# A nanobody interface with a putative monooxygenase from Marinomonas spartinae

The target was a putative monooxygenase from Marinomonas spartinae, possibly a single domain of it, and the binder was a 125-residue nanobody. The site combined a helical surface with the exposed edge of a neighbouring strand. Structures were modelled, and whether a replacement strengthened, weakened or preserved binding was decided by computation rather than measurement.

Target sequence: MTSELVLVANITAHSGKGEELKKALEALLKPTRAEDGCLQYDLHQSNTNPDGFVYFERWANRDVWLEHMKTDHIKTFLEVTKTIIAQFDVTELHKIG

Starting nanobody: QVQLVESGGGSVQAGGSLRLSCAASGSISVNTIYGWFRQAPGKEREGVAALRGNGGRTYYADSVKGRFTVSLDNAKNTVYLQMNSLKPEDTALYYCAALWFFSGRPLDVSLYIYWGQGTQVTVSA

A model of the two together, with the target as the first chain:
């Protein structure tokens, strides 16, 4: 029995590079949502920091999320954003309410 | 892609010291987390230490705290593991690994995508 993985990814661009990061993050939406086991993949921009973004994600289980990290669209994303991203934090969660 | 090459392994008597090096190249960023892992014969690979590439936070397994120190030379893109007060239980193949985001579980082997080939550390009684 596998349980759903919920996670929050906090991604911040270097000052003034928020629009570049936004475009790169938006480019992940379609290919990630098409992955088997992706249940939810929603991009948010901070209301107080235009360089700050959050993905809220739901995955069928942790293994499918680990496979997501190895996809070509993630590898491309990492390459195009390597000088843009100042901070990238992932918090793994499970639903309790 | 990221390439990782370890060096500095060897044989030492208990109580001795070794310094491992990991030269990193390729698609490296300030968000790269470098991890040191080890695998003893018949055991699972386990996290030893990790460090943020931006020169920030370090993390250690309880079994090595106070004895091992991880550090980064940004100019050389080289991560070091200083291992002091070595014990026979530290005998293992030591791997350098890299992760592209910060996690609350930086010693979790399953998160790491890029791996070196390993360097052997042998500690005799």
């Amino acid at each position: 029995m596998t349980s759903e993985l919920v996670l929050v990814a906090n991604i911040t661009a270097h000052s003034g590079k928020g629009e570049e990061l936004k475009k790169a993050l938006e480019a992940l939406l379609k290919p990630t949502r098409a992955e088997d086991g992706c249940l939810q993949y929603d991009l948010h921009q901070s209301n107080t920091n235009p360089d700050g973004f959050v993905y809220f994600e739901r995955w069928a289980n942790r293994d499918v999320w680990l496979e997501h990290m190895k996809t070509d669209h993630i590898k491309t994303f990492l390459e195009v954003t390597k000088t843009i991203i100042a901070q990238f934090d992932v918090t793994e969660l499970h639903k309790i309410g | 892609q990221v390439q990782l090459v370890e060096s500095g392994g060897g044989s030492v008597q208990a109580g001795g010291s070794l310094r491992l090096s990991c030269a990193a190249s390729g698609s490296i960023s300030v968000n790269t987390i470098y991890g040191w892992f080890r695998q003893a014969p018949g055991k699972e690979r386990e996290g030893v230490a990790a460090l943020r590439g931006n020169g920030g936070r370090t993390y250690y397994a309880d079994s090595v705290k106070g004895r091992f120190t991880v550090s980064l030379d940004n100019a050389k893109n080289t991560v070091y593991l200083q291992m002091n007060s070595l014990k026979p239980e530290d005998t293992a193949l030591y791997y350098c690994a890299a992760l592209w985001f910060f996690s609350g579980r930086p010693l979790d082997v399953s998160l790491y995508i890029y791996w070196g080939q390993g360097t052997q550390v042998t500690v005799s009684a």

Numbering ran sequentially along each chain, without an antibody scheme. Below, residues numbered 62 to 92 are the target's and all others are the nanobody's. Each mutant was built from, and compared with, the running best, initially the starting nanobody.

## The strand edge and its surroundings

The first mutant was F101I+R105K. In CDR3, F101 lay against the target's W65, M69, F88 and V90, while R105 formed a salt bridge with E92 and sat near the similarly charged R62. The mutant came out far behind in the prediction. I101 no longer reached W65, K105 only grazed E92, and N31 in CDR1 lost its hold on F88. A smaller hydrophobic side chain and a lost ion pair could both have contributed.

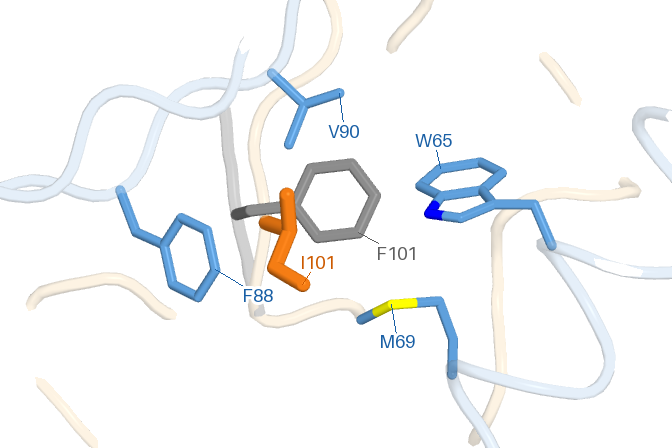
F101I beside target W65, M69, F88 and V90, with the old side chain in gray, the new one in orange and target residues in blue. Each close-up shows one of several predicted models, with close polar atoms joined by dashes; the text goes by what most predictions agree on, which may be fewer bonds.

In T32F+S110E, T32 had made no consistent contact with the target, and S110 had hydrogen-bonded to R62. Predicted affinity increased, and this became the running best. F32 also stayed clear of the target, whereas E110 formed a salt bridge with R62 and rested against L66. The ion pair plausibly outweighed the nearby negative charge of D63, although an indirect effect of F32 could not be excluded.

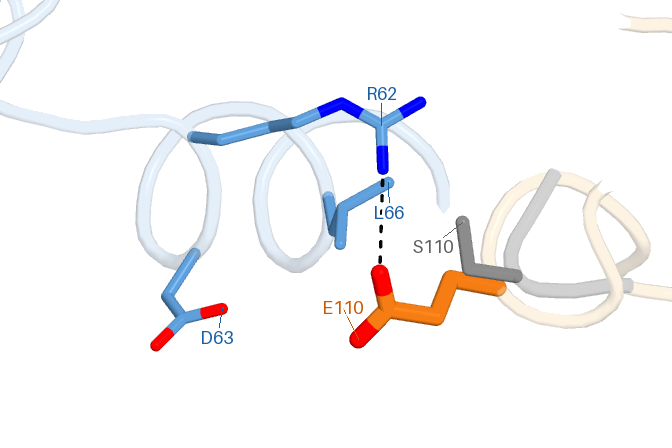
S110E with target R62, D63 and L66.

Next came S29Y+F102I. S29 only brushed the target's K82, while F102 touched D89 and made backbone-to-backbone hydrogen bonds with F88 and V90. The mutant ranked higher, and both replacements were carried forward. Y29 lay against K82, and I102 kept the strand pairing, which used main-chain atoms. Elsewhere, W100 came into contact with M69, and the backbone of Q1 took over from S27 in hydrogen bonding to E79. An aromatic ring suits the long aliphatic stem of lysine, which may explain part of the gain.

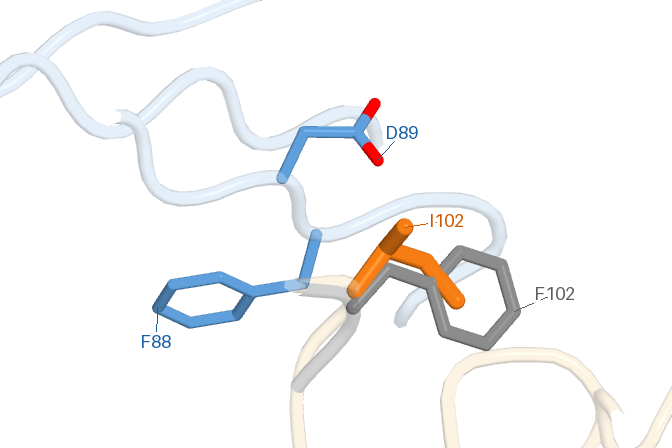
F102I with target F88 and D89.

F101W+R105I replaced the ring that met W65, M69, F88 and V90, together with an arginine that now lay near R62 without bridging to E92. Predicted affinity decreased sharply. The complex could not be modelled reliably, so no new contacts could be assigned. Tryptophan may have been too bulky, or isoleucine ill suited to charged surroundings.

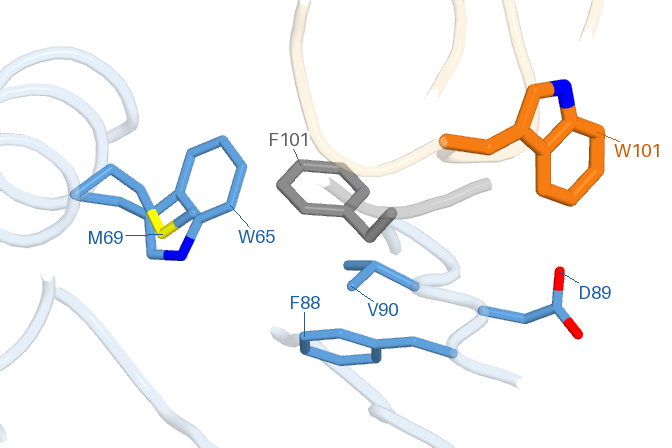
F101W with target W65, M69, F88, D89 and V90.

I102F+S103I restored phenylalanine at the position paired with the target strand and changed a serine that lightly touched V90 and E92. It ranked lower. F102 kept the same contacts, I103 pressed against W65, V90 and E92, and the nanobody gained a salt bridge from R52 to D89 and a contact from I113 to M69. These additions did not explain the decline, though a hydrophobic group beside E92 may have hindered hydration of its charge.

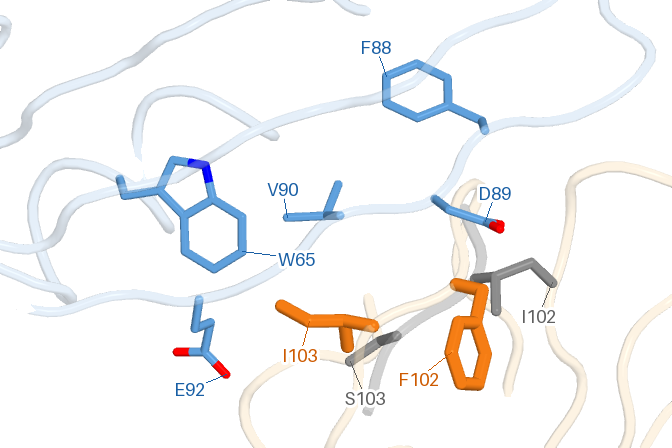
I102F and S103I with target W65, F88, D89, V90 and E92.

## The helical face

In W100V+Y114W, the original W100 spanned the target's M69, I74, L78 and F88, and Y114 leaned on L78. The mutant ranked much lower. W114 still met L78, but V100 retained only L78 and F88. Valine was probably too short to fill this hydrophobic pocket as far as M69 and I74.

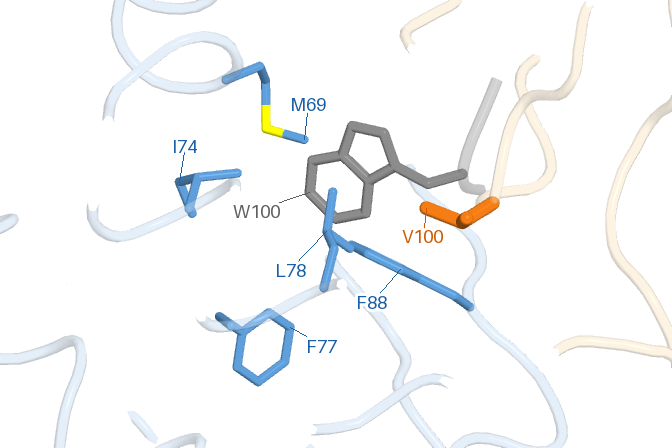
W100V with target M69, I74, F77, L78 and F88.

S103Y+Y114H changed the serine at the margin of V90 and E92 and the tyrosine on L78. The prediction placed it far behind. Y103 hydrogen-bonded to R62 and E92 and contacted W65, V90 and E92, but H114 had no stable partner, and N31 left Q87. Either the lost packing mattered more than the new contacts, or a large residue at 103 carried a cost of its own.

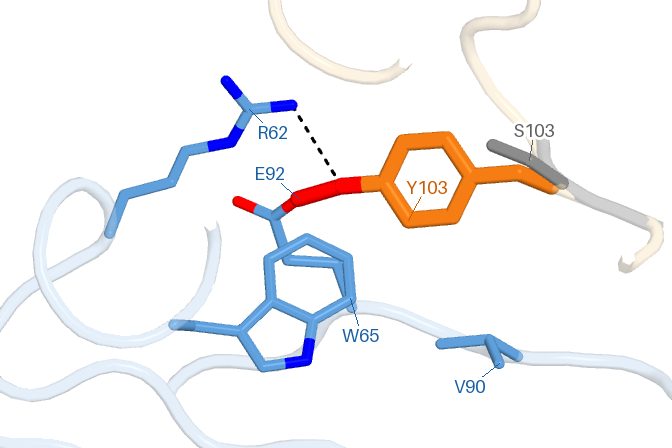
S103Y with target R62, W65, V90 and E92.

F101S+Y114G altered the ring on W65, M69, F88 and V90 and the ring on L78. Predicted affinity fell steeply, and no dependable binding geometry emerged. Serine and glycine presumably offered too little nonpolar surface to cover these target residues.

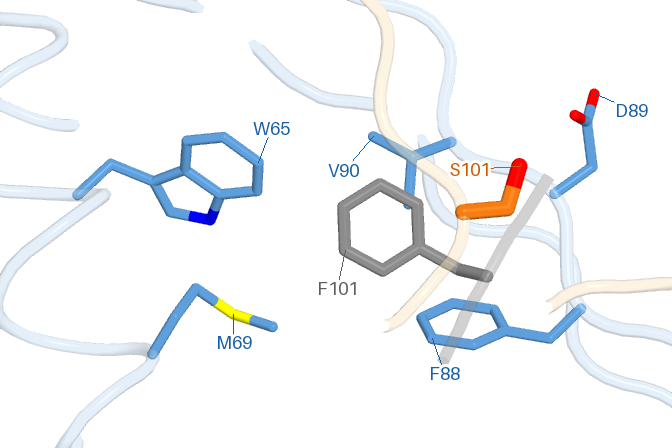
F101S with target W65, M69, F88, D89 and V90.

In L111M+Y114W, L111 had rested on the target's W65 and Y114 on L78. This mutant came out behind in the prediction. Both contacts survived, M111 also reached R62, and E110 was no longer near D63, but the bond from Q1 to E79 disappeared. The contacts gave no clear cause. Since this decline was smaller than that of W100V+Y114W, the valine had probably contributed to the earlier loss.

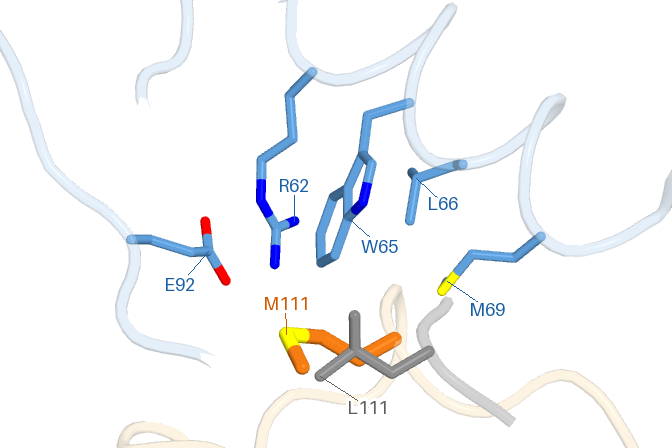
L111M with target R62, W65, L66, M69 and E92.

## The R62 patch and the CDR1 rim

D108I+E110Q replaced the acidic residues that formed salt bridges with the target's R62; E110 also touched L66 and lay near D63. The mutant ranked far lower, and its placement on the target was uncertain. Neither new side chain was charged, so the likeliest cause was that R62 had lost its counter-charges.

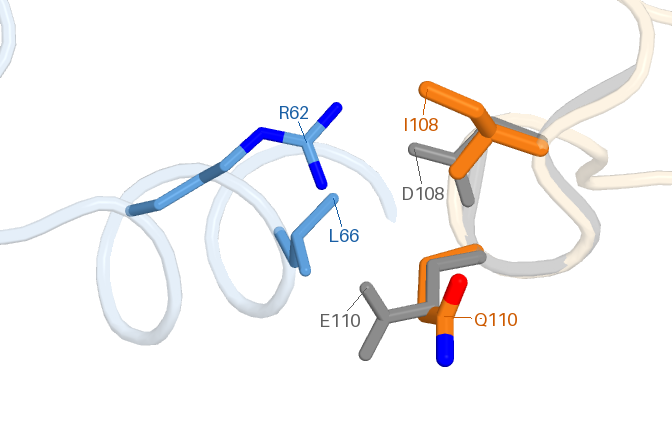
E110Q and D108I, laid onto the pose of the running best, with target R62 and L66.

D108Y+Y114H exchanged the aspartate paired with R62 and the tyrosine beside L78, leaving E110 in place. A large decrease in affinity was predicted. Y108 lay against R62 without an ion pair, H114 again lacked a lasting contact, and N31 lost I85, although I113 gained K70. Packing on the arginine may have been a poor substitute for opposite charge, but Y114H was also a candidate cause.

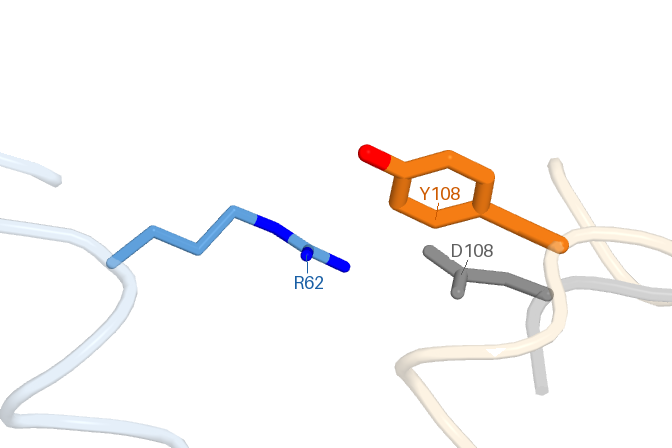
D108Y with target R62.

In N31L+W100L, N31 had contacted the target's I85 and Q87, and W100 had occupied the pocket of M69, I74, L78 and F88. The mutant came out well behind in the prediction, without a trustworthy model of the complex. Leucine may have filled the pocket less well than a flat ring, or suited the partly polar rim less well than asparagine.

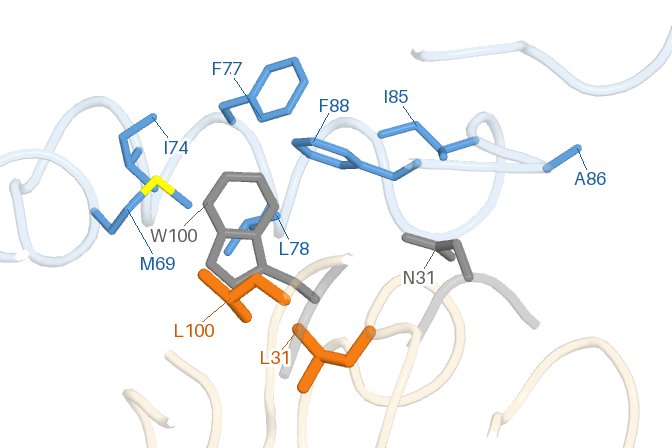
W100L and N31L with target M69, I74, F77, L78, I85, A86 and F88.

Y29N+R105S changed the tyrosine on K82 and the arginine near R62. It ranked much lower. Neither new residue engaged the target consistently, and N31 traded its contact with I85 for a hydrogen bond to the A86 backbone. Losing the ring on K82 was a plausible cause. Removing the apparent repulsion with R62 did not compensate, and R105 may have had a role that its contacts did not reveal.

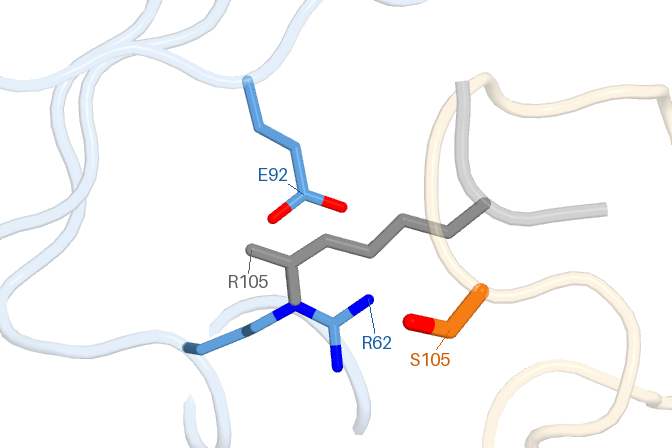
R105S with target R62 and E92.

## The hydrophobic pocket and its flanks

W100F+I102F replaced the tryptophan among the target's M69, I74, L78 and F88 and the isoleucine that touched D89 and paired with the strand. The mutant came out ahead in the prediction and became the running best. Both phenylalanines kept their predecessors' contacts, leaving the gain without an evident source. The smaller ring at 100 may have fitted more comfortably while still spanning the pocket, but I102F could also have helped.

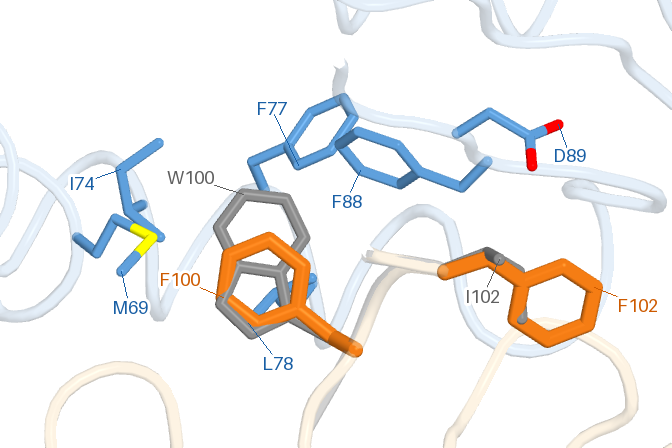
W100F and I102F with target M69, I74, F77, L78, F88 and D89.

In N31L+I113F, N31 had lain against I85 and Q87, while I113 only skimmed M69, K70 and L78. Predicted affinity decreased substantially. L31 kept the same partners and F113 settled against M69 and K70, but contacts from Q1 to E79, Y29 to K82 and V30 to A86 were lost. Either replacement may have displaced the CDR1 side of the nanobody.

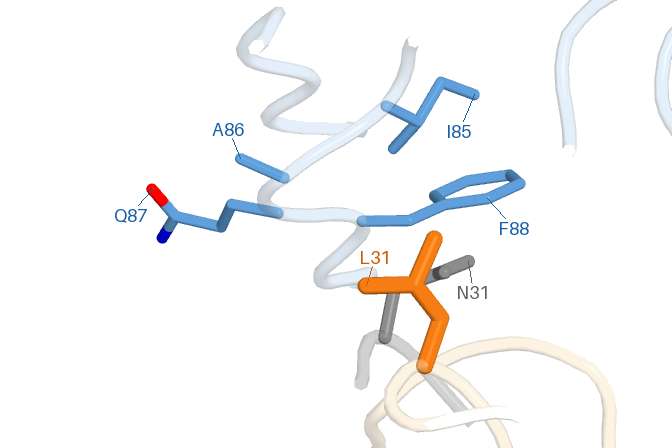
N31L with target I85, A86, Q87 and F88.

F100D+R105S changed the ring among M69, I74, L78 and F88 and the arginine beside R62. The mutant ranked far lower. D100 touched only L78, S105 had no regular partner, and V30 and N31 lost A86 and Q87, respectively. A short, charged side chain was probably a poor match for the nonpolar pocket, although R105S may have added to the loss.

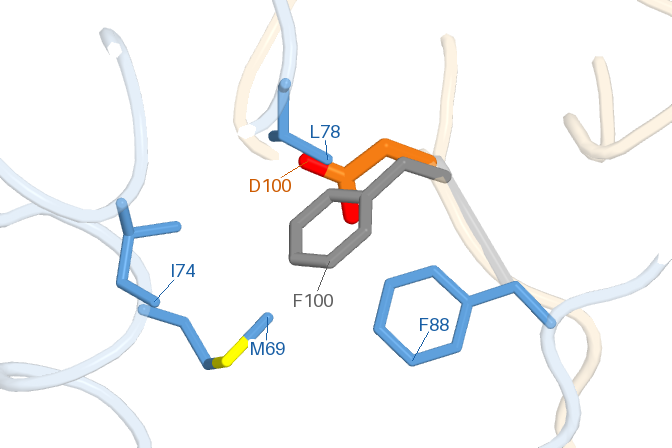
F100D with target M69, I74, L78 and F88.

## The interface as a whole

The overall best was the design produced by W100F+I102F. It differed from the start by S29Y+T32F+W100F+S110E, position 102 having returned to phenylalanine. It ranked far higher than the starting nanobody, and its interface was predicted with confidence.

Final nanobody: QVQLVESGGGSVQAGGSLRLSCAASGSIYVNFIYGWFRQAPGKEREGVAALRGNGGRTYYADSVKGRFTVSLDNAKNTVYLQMNSLKPEDTALYYCAALFFFSGRPLDVELYIYWGQGTQVTVSA

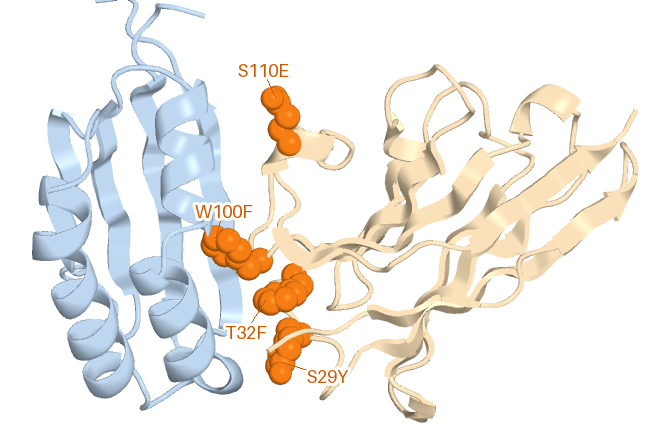
The whole final complex, with the target in pale blue, the nanobody in pale orange and side chains that differ from the start as orange spheres.

Because replacements were always paired, preferences at single positions remained inferences. The predictions favored an aromatic core in CDR3: phenylalanine at 100 for the target's M69, I74, L78 and F88, and at 101 for W65, M69, F88 and V90. Position 102 supplied backbone pairing with F88 and V90, using either phenylalanine or isoleucine. Around this core, they favored acidic residues at 108 and 110 facing R62, leucine at 111 on W65, tyrosine at 29 on K82, and asparagine at 31 beside I85 and Q87.

The predictions argued against aliphatic or charged residues at 100, smaller or larger residues at 101, loss of negative charge beside R62, and leucine at 31. Every mutant that replaced R105 or Y114 also ranked lower. Added bulk at 103 or 113 was best avoided too, since it created new contacts only in designs with weaker predicted binding.